Student: What is the starting design, and how does it sit on its target?

Tutor: It is a 79-residue minibinder against a bacterial protein containing a lytic transglycosylase domain. The structures and outcomes here are computed, so every effect on binding is an informed guess rather than a measurement.

Student: The target sequence is: MALARAAGVALAVLIATGSTAAAGGESCFARASRLAQVDADVLLAMSYVESRWQPEITNGSNRNGTEDVCLMQVNSRHFDRLAAIGISRDQLLGNWCVCLLTGAQILREMMEATGHDLWTAVAAYNAGPNNVAGGRRYAGAVRETLTAIRTIRQRRAAGTTAGLLPEAPVPTAGADPRLDALAAQLKPGAKGGARWPIDGRGRR

The starting binder is: MLSKKEKKKIVKEIIDIMEKILEILESPGEMTEKKEKKLEKLNKELDKKEEIVRKGLDPGEKKLSKKQLFVYFLMVVYL

Predicted complex (target, then binder):
Amino acid sequence: MALARAAGVALAVLIATGSTAAAGGESCFARASRLAQVDADVLLAMSYVESRWQPEITNGSNRNGTEDVCLMQVNSRHFDRLAAIGISRDQLLGNWCVCLLTGAQILREMMEATGHDLWTAVAAYNAGPNNVAGGRRYAGAVRETLTAIRTIRQRRAAGTTAGLLPEAPVPTAGADPRLDALAAQLKPGAKGGARWPIDGRGRR
Amino acid sequence: MLSKKEKKKIVKEIIDIMEKILEILESPGEMTEKKEKKLEKLNKELDKKEEIVRKGLDPGEKKLSKKQLFVYFLMVVYL
Repeated sequence: MALARAAGVALAVLIATGSTAAAGGESCFARASRLAQVDADVLLAMSYVESRWQPEITNGSNRNGTEDVCLMQVNSRHFDRLAAIGISRDQLLGNWCVCLLTGAQILREMMEATGHDLWTAVAAYNAGPNNVAGGRRYAGAVRETLTAIRTIRQRRAAGTTAGLLPEAPVPTAGADPRLDALAAQLKPGAKGGARWPIDGRGRR
Repeated sequence: MLSKKEKKKIVKEIIDIMEKILEILESPGEMTEKKEKKLEKLNKELDKKEEIVRKGLDPGEKKLSKKQLFVYFLMVVYL
């Protein structure tokens, strides 16, 4: 029927004209968003608040002797469980996509731990799921940053070339299978994982 | 202290740098050494301009943290 043939033609045209652009791969933020099921703009805002988008930043000033590293300021409390799935400290610092995906999975874990409320989970990312109140200022900074990012995009898009709101990129599967495998191993219940951080990420 | 006009000018420059950074962060494909070097250069420019703004804040504005400064000046420029 014409409907089935039209769908086949539309897919072939997308492959010929759009898939080559998508074959350049999805962005790291789009991949992290897809694999961890968290908003890519929230990850952009968190990474600004954590590292000001500087992938090699370290913070060794935590009073409990831990450090925070890389784009998402992943706390060293996680390093044992990350090492168990092949993610080293040096990989976090040397590959910001690995850092971003790790931080996105930690945020997903916080969402599961705090009842799927985004801003509670963002607070818990900073202060742990048992100290959401301690992360309230951090969550506020992330929310303000998110608003600013979306305002910049809406002002730039106010011409005619983009929609009124930013849309997430359409992800392409298999761009880097190591990152896909990493995301699967970071999901809640993965073997060898360390528990949620309880110590303060109180970098604020 | 910075005048209102000087604050708006520097904040617009900061926003332009942040947009260039966002374009790199959201670009498709691999995080090449070229992209990383460009990001590092833009971050250095951002740090310099944010420090100028922070040093030039009025006394009441100096209560803002570095993380809140961008949001505050975005509101000043677009309000």

Which parts meet?

Tutor: The binder's first helix lays Met18, Ile21, Leu22 and Leu25 against target Trp53. Its second helix offers Asp47 and Glu50 to target Arg52, and its third rests along the target helix running through Glu144 to Arg155. I'll mark target residues as such; all others are the binder's.

Student: What happens in the trial of Ser27His+Gly29Thr?

Tutor: It brings a large predicted loss. Both loop residues only graze the target beforehand, and the variant cannot be placed reliably. Threonine may forbid a backbone shape that glycine allows, though histidine could also be responsible.

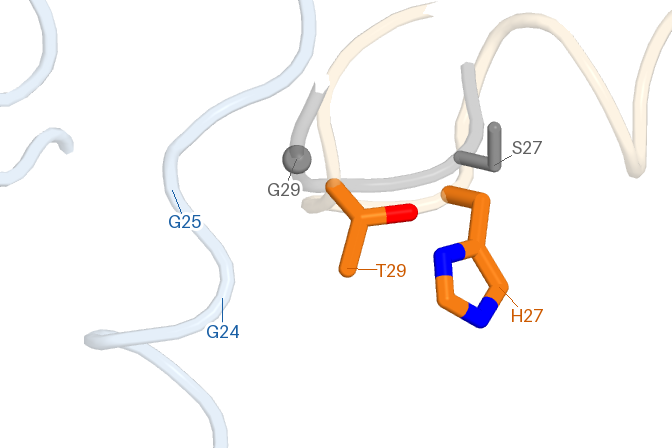
Ser27His+Gly29Thr near target Gly24 and Gly25, overlaid on the earlier pose, with old side chains gray, new ones orange and target residues blue. Only one of the repeated predictions is pictured each time, with dashes for its possible hydrogen bonds; the text goes by what most predictions agree on, which may be fewer bonds.

Student: What about Gln68Asn+Tyr78Phe?

Tutor: That pair is predicted to bind more tightly and becomes the working design. Gln68 only brushes target Glu144, whereas the shorter Asn68 hydrogen-bonds to target Thr145. Phe78, lacking tyrosine's hydroxyl, stays against target Arg155 and also meets target Thr151. Either edit could contribute.

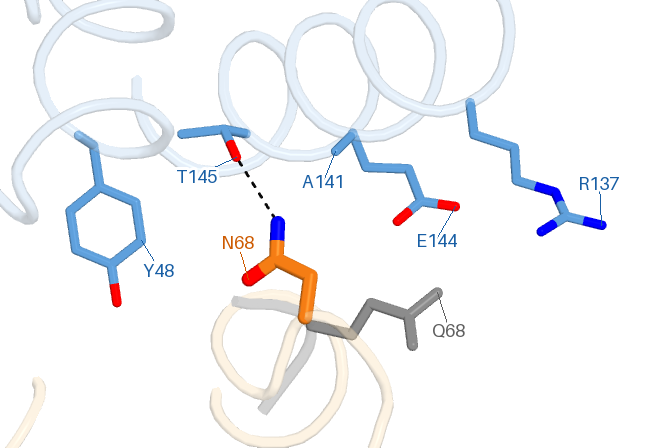
Gln68Asn among target Tyr48, Glu144 and Thr145.

Student: And Leu25Arg+Glu26Asp?

Tutor: They are predicted to destabilize the complex greatly, leaving no dependable placement. Leu25 nestles among target Phe29, Leu44, Trp53 and Trp96, a greasy site where a charge probably fits badly. Aspartate might also fall short of Glu26's salt bridges to target Arg153 and Arg156.

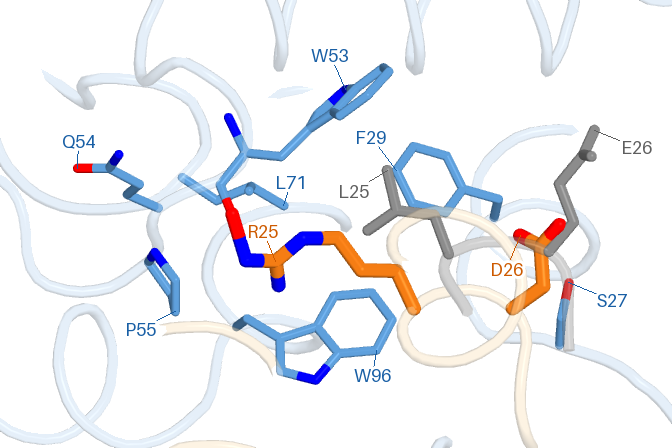
Leu25Arg+Glu26Asp near target Phe29, Trp53 and Trp96.

Student: How does Ile21Val+Gly29Lys fare?

Tutor: It is predicted to bind far more weakly. Val21 still touches target Trp53, but the binder moves, and Lys29 loses glycine's backbone hydrogen bonds to target Gly24 and Glu26. A side chain here may disturb the loop, although the smaller valine could matter too.

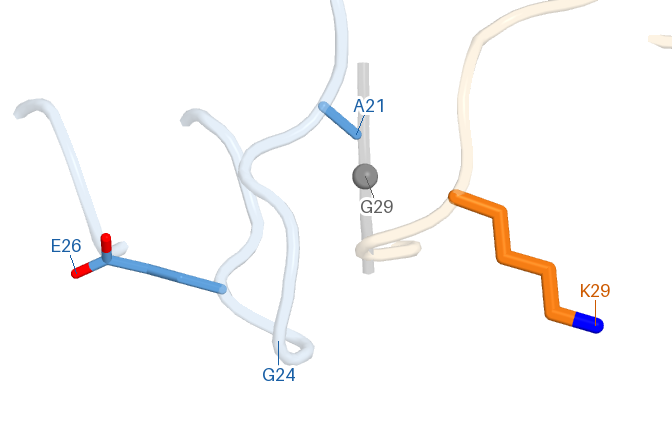
Gly29Lys near target Ala21, Gly24 and Glu26.

Student: What does Leu25Ile+Met31Phe+Val71Asn do?

Tutor: The predicted loss is large. Ile25 keeps target Phe29 and Trp53 but loses target Leu44 and Trp96, suggesting that shape matters as well as greasiness. Phe31 and Asn71 retain their predecessors' partners, yet the binder slides and Met18 leaves target Tyr48 and Trp53. No single edit can be blamed.

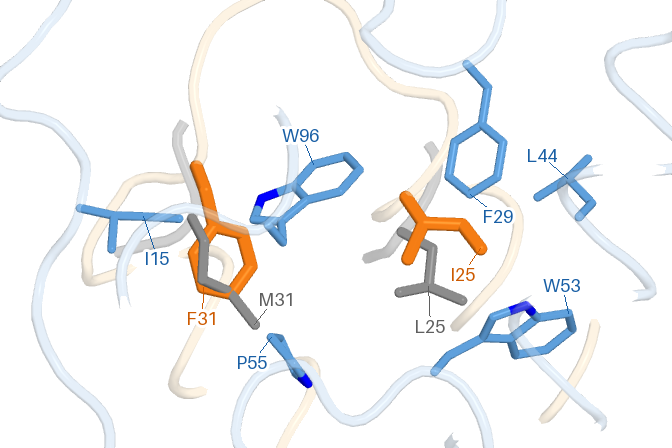
Leu25Ile+Met31Phe among target Phe29, Leu44, Trp53 and Trp96.

Student: And Leu39Ala+Glu50Pro?

Tutor: This is predicted to be roughly neutral, so the working design stays. Position 39 lets go of target Pro55, and position 50 loses its hydrogen bond to target Tyr48 and salt bridge to target Arg52. The binder resettles, bringing Leu22 against target Ile149, which may compensate.

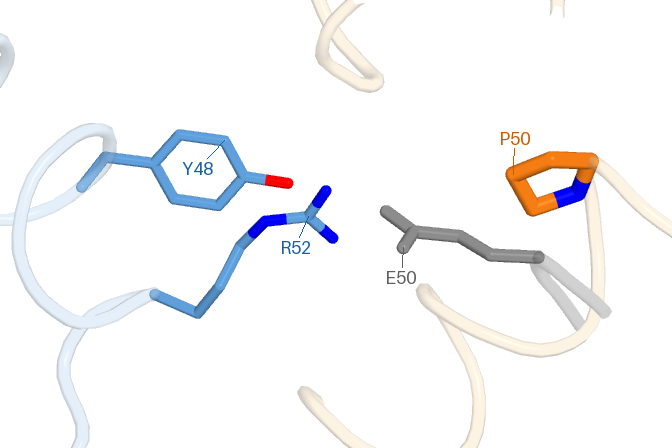
Glu50Pro beside target Tyr48 and Arg52.

Student: What comes of Ser27Asp+Phe78Tyr?

Tutor: The variant is predicted to bind more weakly. Tyr78 keeps target Arg155 but loses target Thr151, consistent with the hydroxyl being unhelpful. However, Asp27 adds a charge to the loop, and Gly29 loses its backbone bond to target Glu26 as the binder moves, so the cause is uncertain.

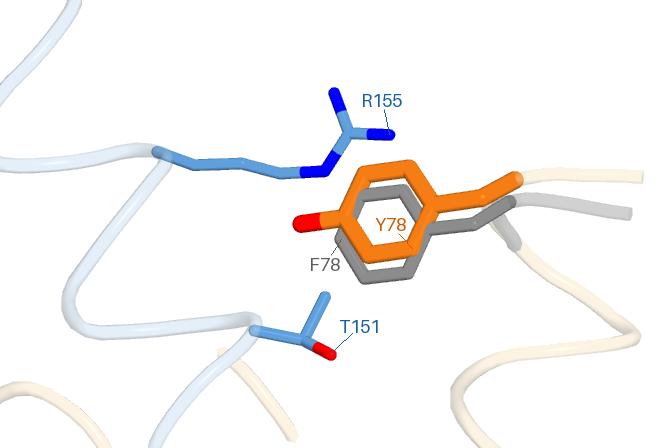
Phe78Tyr beside target Thr151 and Arg155.

Student: How about Ser27Asn+Met31Tyr+Glu50Gln?

Tutor: They are predicted to be strongly deleterious, with no trustworthy arrangement to inspect. Met31 lies against target Trp96, where a rigid ring may fit less well. Glu50's salt bridge was dispensable earlier, which casts more suspicion on the loop edits.

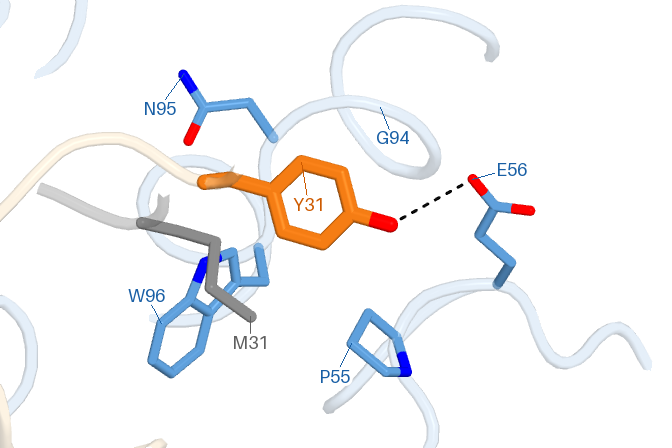
Met31Tyr near target Pro55, Asn95 and Trp96.

Student: And Leu25Trp+Glu30Gly+Val71Lys?

Tutor: A large predicted loss follows, and the binding mode is unresolved. Tryptophan may be too bulky for Leu25's site. Glycine also removes Glu30's means of pairing with target Arg31, while lysine replaces the valine resting against target Glu144.

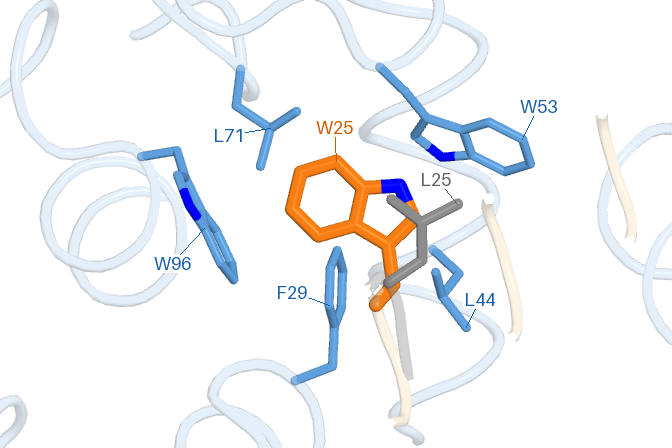
Leu25Trp among target Phe29, Leu44, Trp53 and Trp96.

Student: What is the outcome for Val71Gly+Phe78Met?

Tutor: Predicted binding hardly changes, and neither edit is kept. Gly71 gives up target Glu144, Met78 merely skims target Arg155, and Met18 loses target Tyr48 and Trp53. The contacts don't explain why this costs so little.

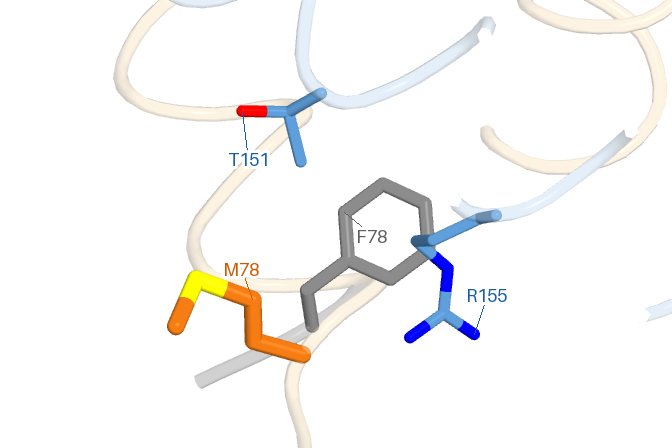
Phe78Met beside target Thr151 and Arg155.

Student: What about Asn43Ile+Leu69Met?

Tutor: The pair is predicted to stabilize the complex, and both edits join the working design. Ile43 trades a hydrogen bond to the backbone of target Trp53 for nonpolar contact with that residue, still touching target Gln54. Leu22 gains target Ile149, and Leu39 moves onto target Trp96. Position 69 has no lasting target contact either way, so isoleucine is the likelier cause, though it isn't tested alone.

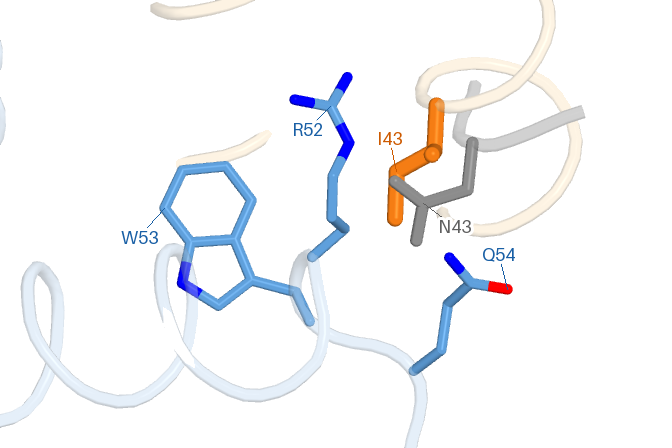
Asn43Ile beside target Arg52, Trp53 and Gln54.

Student: And Pro28Lys+Glu30Gln+Asp47Asn?

Tutor: That variant is predicted to bind much more weakly. The neutral amides lose the salt bridges from Glu30 to target Arg31 and from Asp47 to target Arg52. Lys28 leans on target Gly25 and Glu26, but the binder is displaced and Gly29's backbone bond breaks. Lost charges and lost proline rigidity may both matter.

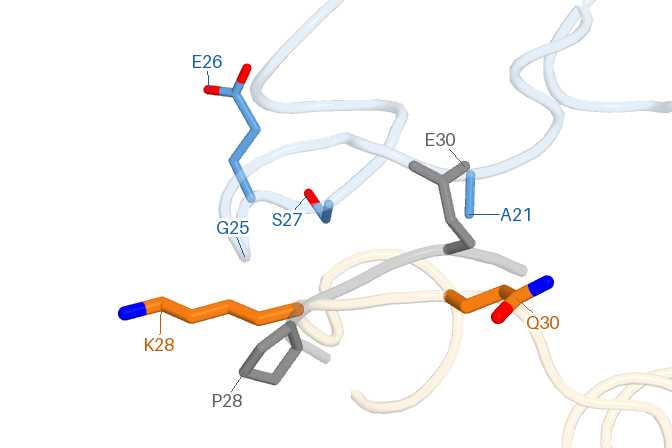
Pro28Lys+Glu30Gln near target Ala21, Gly25 and Glu26, with the old binder overlaid on the new pose.

Student: How does Glu19Asp+Glu26Arg turn out?

Tutor: It is predicted to be deleterious, and the binder docks differently. Asp19 leaves target Ile152 and Arg156 for target Tyr48 and Arg52, while Arg26 pairs with target Glu144. Reversing the charge that faced target Arg153 plausibly disfavors the original arrangement.

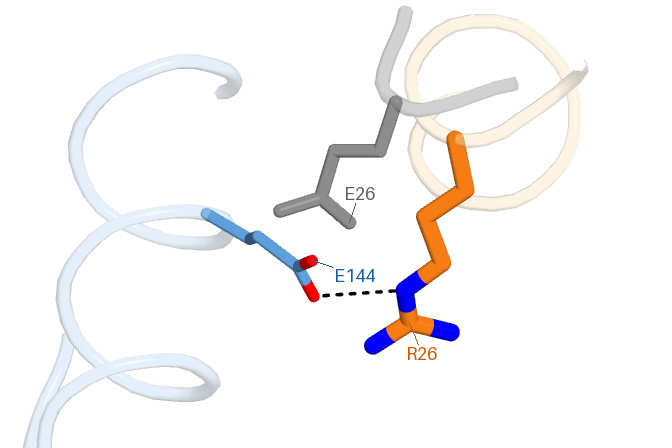
Glu26Arg beside target Glu144, with the old binder overlaid on the new pose.

Student: And Glu30Asp+Lys38Glu?

Tutor: The predicted effect is about neutral, leaving the working design unchanged. The shorter Asp30 loses the salt bridge to target Arg31, so that bridge seems expendable. Position 38 has no persistent target partner with either charge.

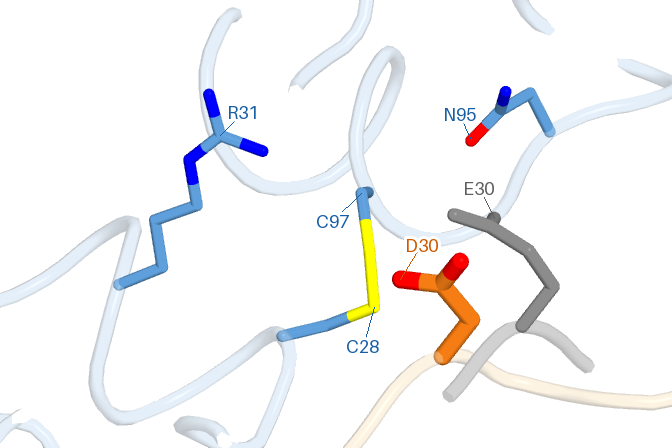
Glu30Asp near target Cys28, Arg31 and Cys97.

Student: What happens with Leu25Lys+Pro28Asn+Leu74His?

Tutor: They are predicted to destabilize the complex severely, and no convincing placement emerges. Lysine brings charge to Leu25's hydrophobic site, asparagine may loosen the loop, and histidine replaces a leucine lying against target Thr151. Their effects can't be separated.

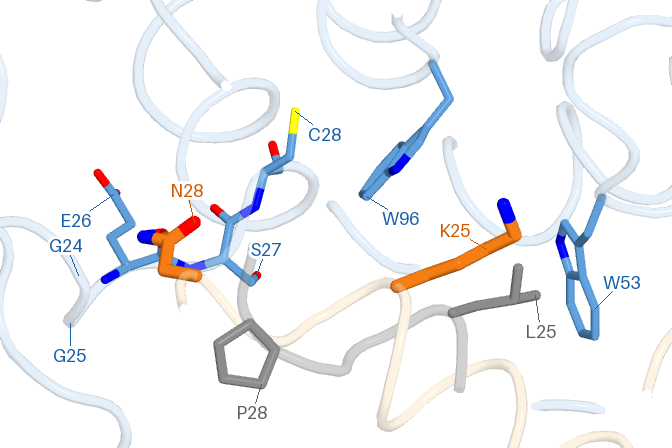
Leu25Lys+Pro28Asn near target Gly25, Trp53 and Trp96.

Student: And Met18Leu+Glu23Lys+Phe70Met?

Tutor: These give a predicted gain and enter the working design. The partners stay the same: target Trp53 and Ile152 for Leu18, target Tyr48, Thr145 and Ala148 for Met70, and a faint touch of target Arg156 for Lys23. The new nonpolar shapes may fit better, but the contacts don't reveal why.

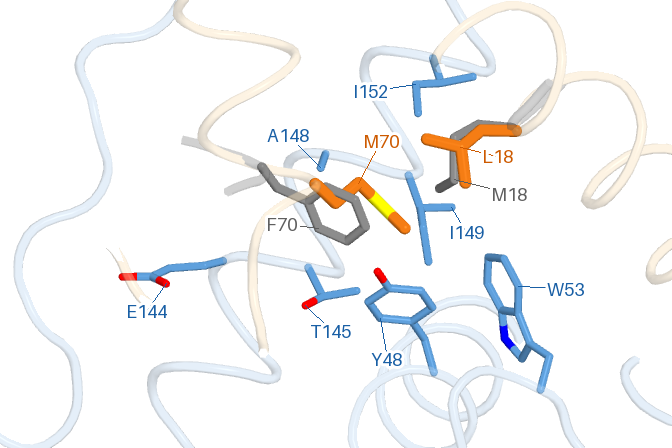
Met18Leu+Phe70Met among target Tyr48, Trp53, Thr145, Ala148 and Ile152.

Student: Which design is best overall?

Tutor: That last one, carrying Met18Leu+Glu23Lys+Asn43Ile+Gln68Asn+Leu69Met+Phe70Met+Tyr78Phe. It is predicted to bind far more tightly than the start, and its interface is modelled with confidence.

Its sequence is: MLSKKEKKKIVKEIIDILEKILKILESPGEMTEKKEKKLEKLIKELDKKEEIVRKGLDPGEKKLSKKNMMVYFLMVVFL

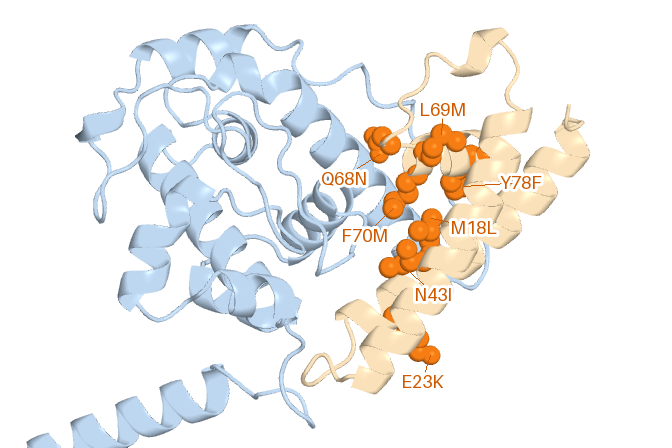
The final complex, with the target pale blue, the binder pale orange and side chains that differ from the start as orange spheres.

Student: So what does this target want from a binder?

Tutor: The predictions favor aliphatic side chains around target Trp53: leucine at 18, 22 and 25, and isoleucine at 21 and 43. Along the target helix, they favor Asn68 for its hydrogen bond to target Thr145, with nonpolar residues at 70, 74 and 78. They also favor keeping Glu26 toward target Arg153 and Arg156, and Asp47 toward target Arg52, whereas the salt bridges from Glu30 and Glu50 look optional.

Edits always came in groups, so the warnings are inferences. Still, the predictions argue against reversing Glu26's charge, disturbing the loop at Ser27, Pro28, Gly29 or Met31, and replacing Leu25, where charged, bulkier and differently branched side chains all accompany large predicted losses.